User: The target is a DUF2188 domain-containing protein from Pseudomonadaceae.

Target sequence: MMSKITVVRFPNGSWSTGGPVSSPDYELCEVYVVPFKTEADARKQAQAARRRLASKSLPLPTQHAPFIHPALAS

Starting minibinder: PSIDEVINSPAYQEDWNDYSPEQQKILKKYLKLYKRTGDKKLAMKKLKKAIGGKFSASDNEFMESFFADAVDELAAQ

Predicted starting complex, target first:
């Protein structure tokens, strides 16, 4: 069973979890959809994804092109 | 690049700052071991032993992932 959660990073660098990907509050956020075990684990998964994208100079995910963890993309 | 250059780089710095001082000391210790030996497998094995039983499974996975990525960054030069 694979639950998922939305993790967002606001422009000021703060992280939040929950809410729909389409939330108007997330218009300027980086948006990550990851497997849910705990909120702390989900935030750490999003942080690792961000680190890898940034280290490769790849675009950071947005509300309209969110990161979808490979385990969820089937 | 040096260890400090990698862990303080924009891609790694936020994650690095989330670790406790103890976690940071352990990560640096085994990054230094990698730099001295060139042996990623040895350094990762010792890291896993050092953190086993000390932190949550989530913390261990995050530390191991950070370590693996940082080693790969150090090796890319």

Advisor: Every structure and effect on binding here is a prediction, presumably a reasonable guess, and none is a measurement.

User: What do E14K and F62N do to the binder in the first round?

Advisor: The pair is predicted to bind far worse, so the starting design stays the parent. Binder E14 forms salt bridges with target R9 and R50 and a hydrogen bond with W15, while F62 rests against target K44 and Q47. The variant cannot be placed reliably. A lysine facing two arginines is probably repelled, though neither substitution is tested alone.

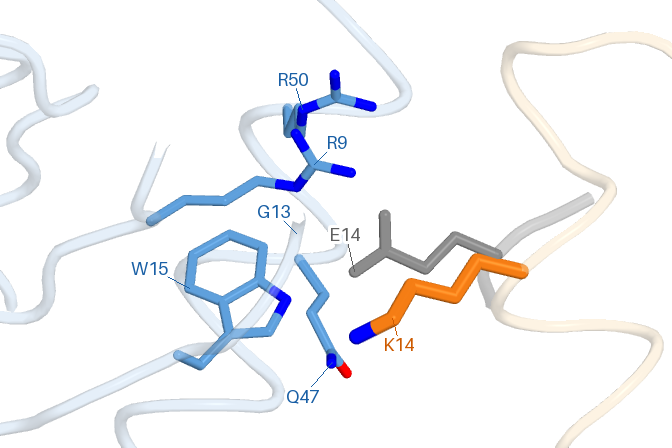
E14K near target R9, W15 and R50, with the old side chain gray, the new one orange and target residues blue. These views use one predicted model apiece and draw its polar contacts as dashes; the discussion ignores those that don't recur across predictions.

User: What about D15H with D69Q?

Advisor: Predicted affinity is far lower. Both parent aspartates pair with target R51; D15 also hydrogen-bonds to target Q47, and D69 pairs with target R52. No dependable complex emerges, plausibly because these arginines lose two negative partners at once.

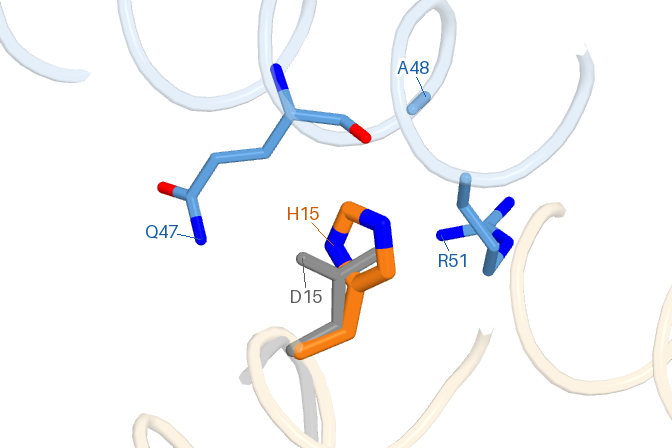
D15H overlaid on the parent's pose, beside target Q47, A48 and R51.

User: And F66E alone?

Advisor: It is a far poorer predicted binder. The F66 ring lies against target R51, and with glutamate there the binding mode is uncertain. Arginine's flat end and long stem pack well against aromatic rings, and an opposite charge apparently cannot replace that.

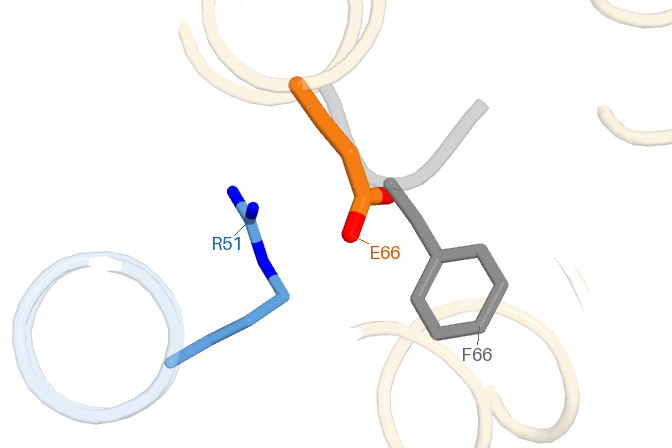
F66E next to target R51.

User: How do Y12D and S58Y fare?

Advisor: They are expected to hurt greatly. In the parent, Y12 leans on target R51 and S58 hydrogen-bonds to target D41, whereas the variant finds no convincing position. The lost ring at 12, the added bulk at 58, or both could be responsible.

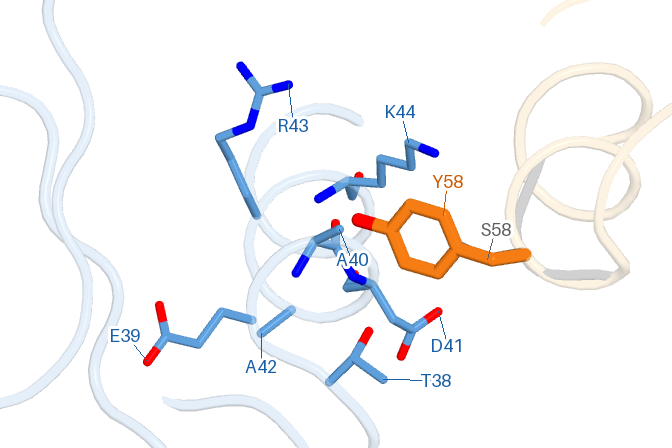
S58Y superimposed on the parent's pose, near target T38, D41 and K44.

User: What happens with D15F and S65W?

Advisor: This variant is predicted to bind much worse. It gives up two polar partners of target R51, the D15 salt bridge and the S65 hydrogen bond. Its own contacts are too uncertain to read, but large rings may crowd a site suited to small polar groups.

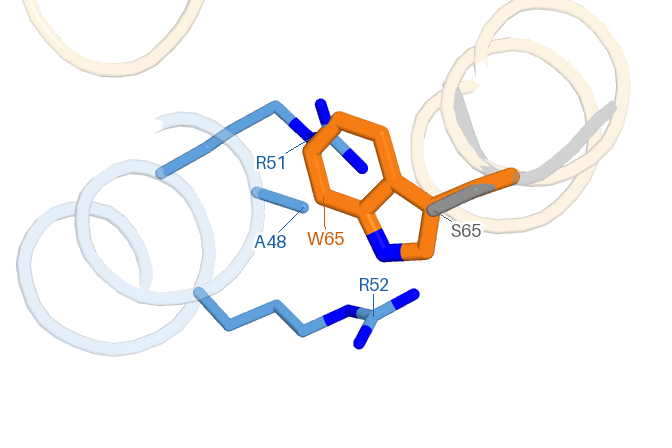
S65W laid onto the parent's pose, with target A48, R51 and R52.

User: What does Y12Q do by itself?

Advisor: Predicted affinity is much lower. The tyrosine's contact with target R51 goes, and no clear arrangement replaces it. Since glutamine can still make hydrogen bonds, the missing feature is probably the broad aromatic surface.

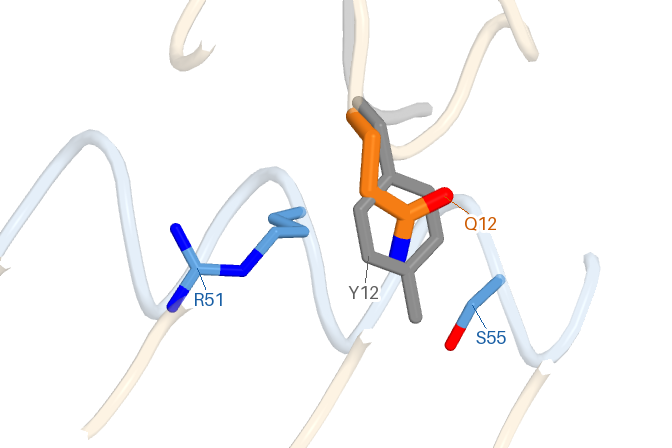
Y12Q beside target R51 and S55.

User: And A11G?

Advisor: Predicted binding is about the same, and the parent stays. A11, in a binder loop, sits against target A54 and S55, while glycine only grazes R51 and A54. Binder Y12 picks up contact with target S55, which may compensate, and binder S58 moves its hydrogen bond from target D41 to K44.

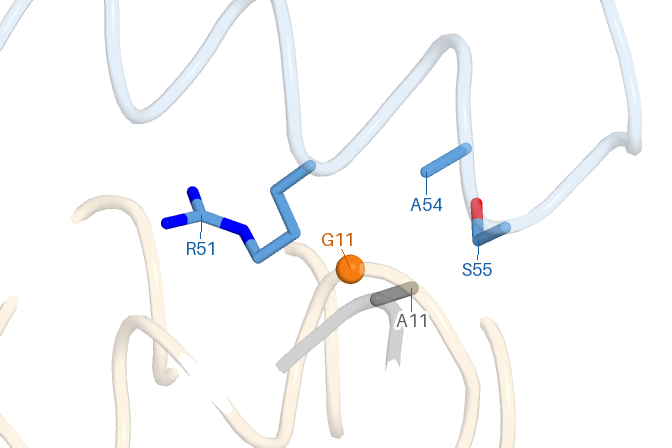
A11G near target R51, A54 and S55.

User: How does E73Y compare?

Advisor: It scores below the parent in the predictions. Binder E73 only brushes target S55, and tyrosine makes no lasting contact, so the contacts do not explain the drop.

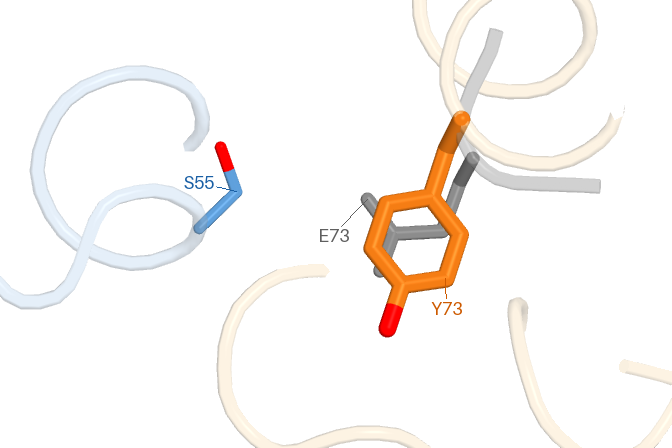
E73Y with target S55.

User: What if D15F is paired with S65D?

Advisor: That gives a much poorer predicted binder, with no trustworthy placement. The links from binder D15 to target Q47 and R51 are removed, along with the S65 hydroxyl that bonds to R51. A new carboxylate at 65 does not rescue the design, and it could be harmful itself.

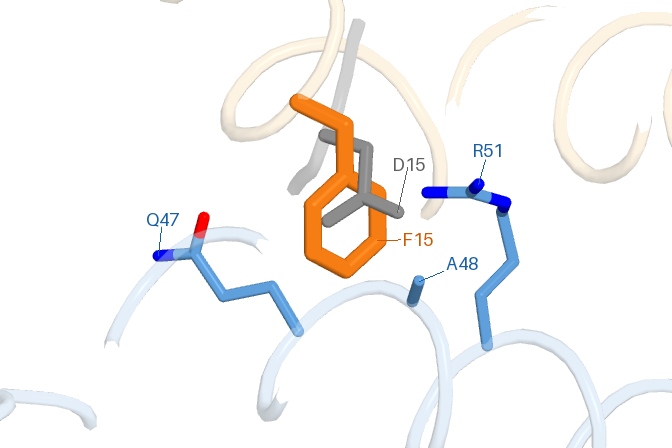
D15F beside target Q47, A48 and R51.

User: What about E14T with F62Y?

Advisor: The pair is predicted to bind worse. Threonine only skims target Q47 and R50, losing the glutamate's bonds to R9, R50 and W15. Binder Y62 keeps the packing against target K44 and Q47 and adds a hydrogen bond to Q47, while binder D15 loses its own bond to Q47 and settles against R51. The lost salt bridges seem the likeliest cost.

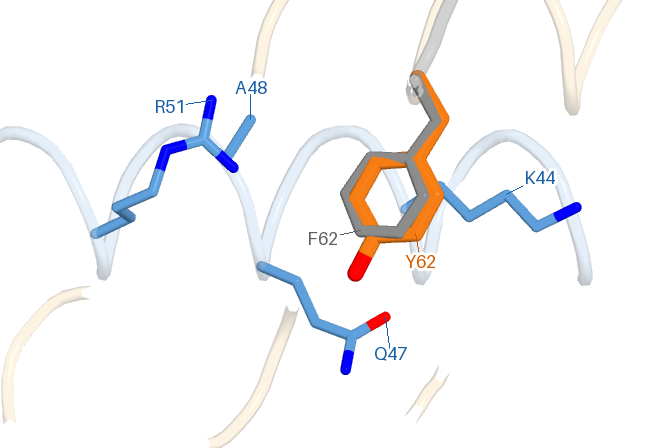
F62Y among target K44, Q47, A48 and R51.

User: And D18E with F62D?

Advisor: This variant is predicted to bind better and becomes the parent. Binder E18 keeps the salt bridge to target R43 and the hydrogen bond to Q47. Binder D62 still lies against target K44 but no longer against Q47, and D15 loses its bond to Q47 too. A longer reach at 18 or more negative charge near K44 may help, but the contacts show no clear gain and neither substitution can take sole credit.

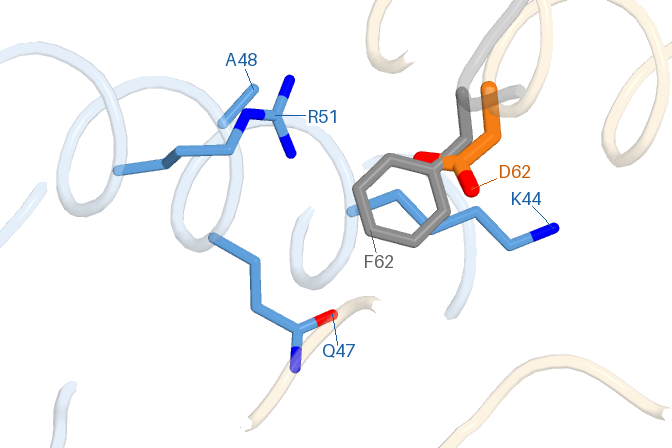
F62D with target K44, Q47, A48 and R51.

User: What does A11P do to this parent?

Advisor: It is expected to hurt badly. Proline retains the alanine's contacts with target A54 and S55 and adds R51, and binder D15 regains its bond to target Q47. Those contacts do not account for the loss; perhaps proline's rigid backbone strains the loop.

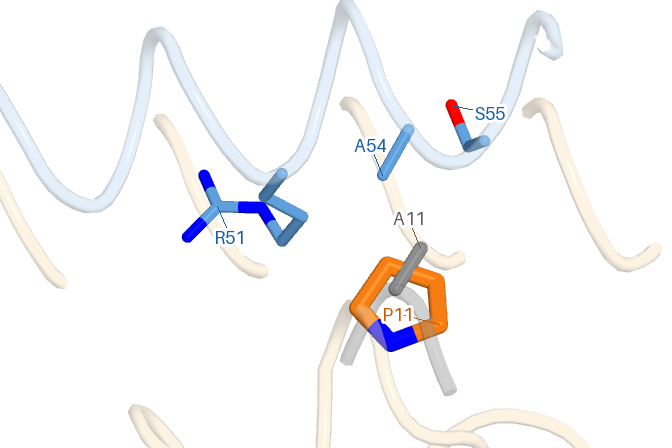
A11P beside target R51, A54 and S55.

User: How about F66D?

Advisor: Predicted affinity is far lower. Without the ring against target R51, the binder has no well-defined position. Aspartate fares like glutamate, again suggesting that this site needs packing more than charge.

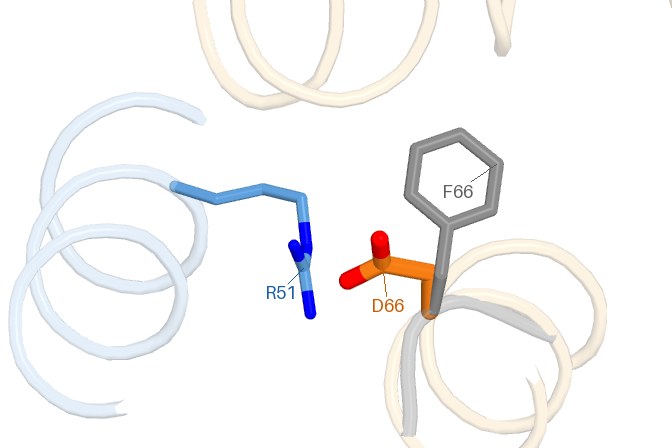
F66D overlaid on the parent's pose, next to target R51.

User: And D69N?

Advisor: It is predicted to bind far worse. Binder D69 forms salt bridges with target R51 and R52 and nestles against R52, while the asparagine variant cannot be placed with confidence. Asparagine is nearly the same size but neutral, which points to the charge as the important feature.

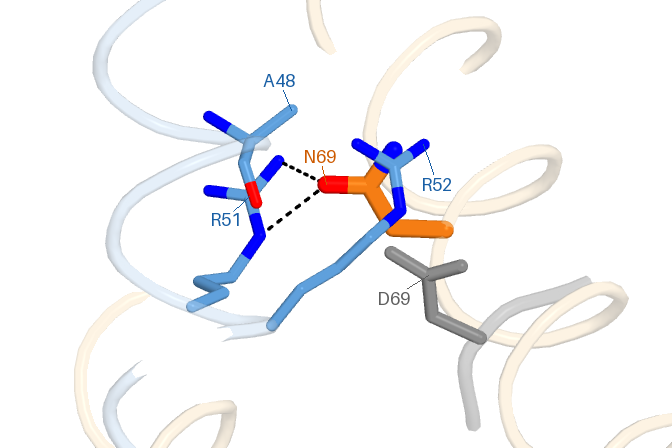
D69N near target A48, R51 and R52.

User: What comes of D59Y with E73A?

Advisor: The result is a poorer predicted binder. The D59 salt bridge to target K44 and the glancing E73 contact with target S55 disappear, and neither new residue engages the target steadily. Binder E18 gains a bridge to K44, but removing two acids may weaken attraction to this positive surface.

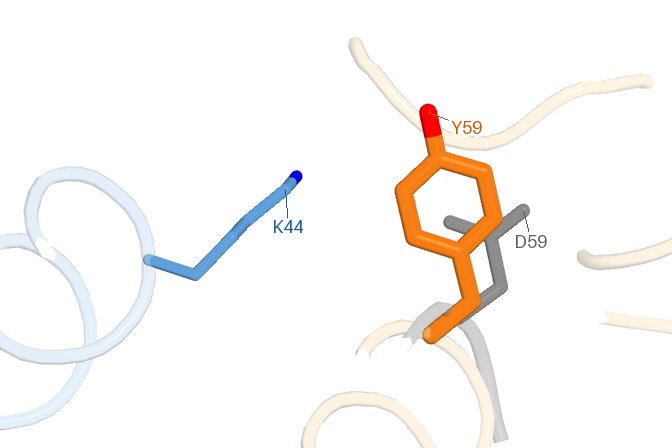
D59Y beside target K44.

User: What about E18D and S65L?

Advisor: They are expected to hurt severely, and the modelled complex becomes unreliable. In the parent, E18 bonds to target R43 and Q47, and S65 hydrogen-bonds to target R51 and R52. Aspartate at 18 makes those same bonds in the starting design, so suspicion falls more on leucine, which is bulkier than serine and lacks its hydroxyl.

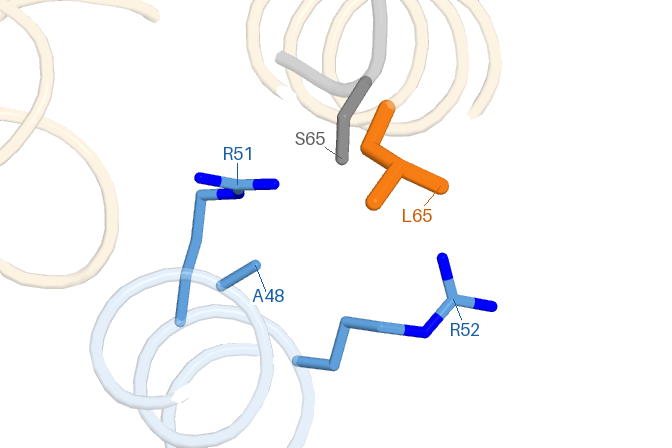
S65L with target A48, R51 and R52.

User: How does F66Q fare?

Advisor: It scores far below the parent in the predictions. The ring's contact with target R51 is lost, and no definite fit remains. Glutamine is neutral, so negative charge alone is unlikely to explain the earlier losses at 66.

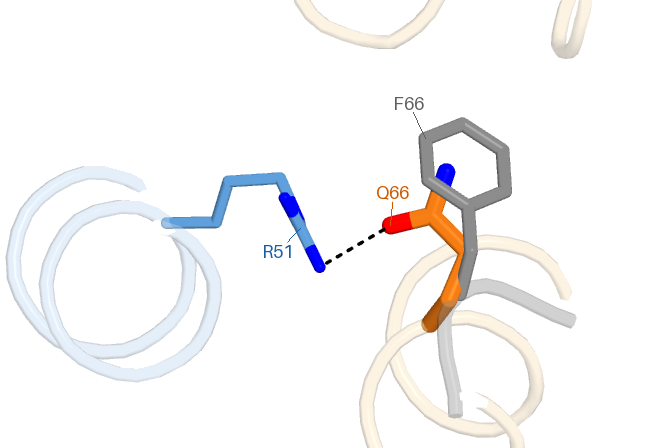
F66Q near target R51.

User: And Y12E?

Advisor: It is predicted to bind much worse. Tyrosine covers part of target R51, whereas glutamate leaves the binder's placement unresolved. As at binder position 66, an acid seems a poor replacement for a ring.

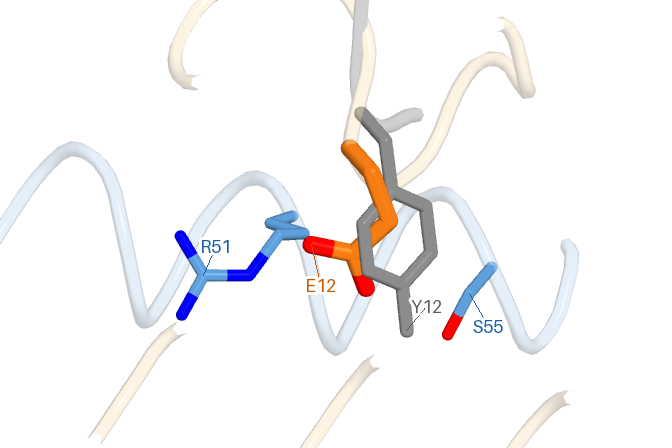
Y12E superimposed on the parent's pose, with target R51 and S55.

User: What does S58V do?

Advisor: Predicted affinity is far higher, and the substitution is kept. In this parent, S58 makes only faint contact with target D41 and K44, while valine sits firmly against D41. Binder E18 and D62 gain salt bridges to target K44 as D59 loses its own. The small nonpolar branch may fill a gap and seat the binder more favorably around that lysine.

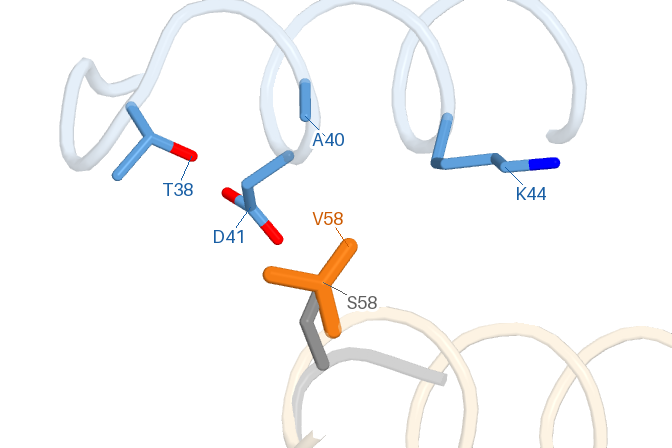
S58V among target T38, A40, D41 and K44.

User: Which design is best overall?

Advisor: The one carrying D18E, S58V and F62D, which is predicted to bind far better than the start and has a confidently modelled interface.

Final sequence: PSIDEVINSPAYQEDWNEYSPEQQKILKKYLKLYKRTGDKKLAMKKLKKAIGGKFSAVDNEDMESFFADAVDELAAQ

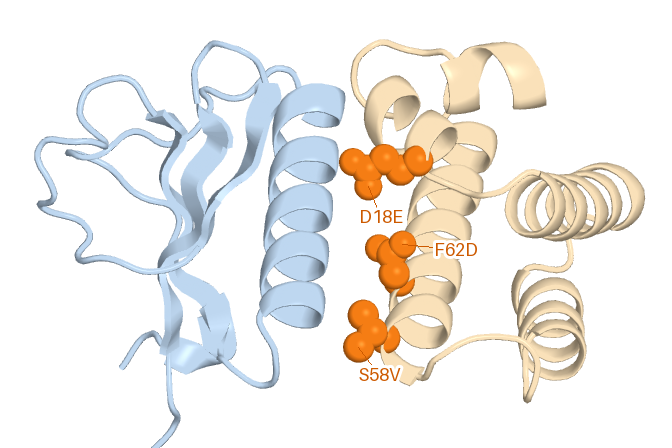
The final complex, with the target pale blue, the binder pale orange and side chains that differ from the start as orange spheres.

User: What does this target want from a binder?

Advisor: The predictions favor acidic side chains on the binder's second and fifth helices, facing a target surface rich in arginine and lysine. Target R51 is the hub, surrounded by the binder's aromatic Y12 and F66, acidic D15 and D69, and small polar S65, with the last two also reaching target R52. Single substitutions support the rings at 12 and 66 and the charge at 69, while the case for D15 and S65 rests on paired changes.

Around that hub, the favored binder has E14 facing target R9 and W15, E18 facing target R43, K44 and Q47, D62 facing target K44, and a compact nonpolar valine at 58 against target D41. The predictions argue against trading the two rings for acids or amides, removing interface acids, or placing bulk at 65 or proline at 11.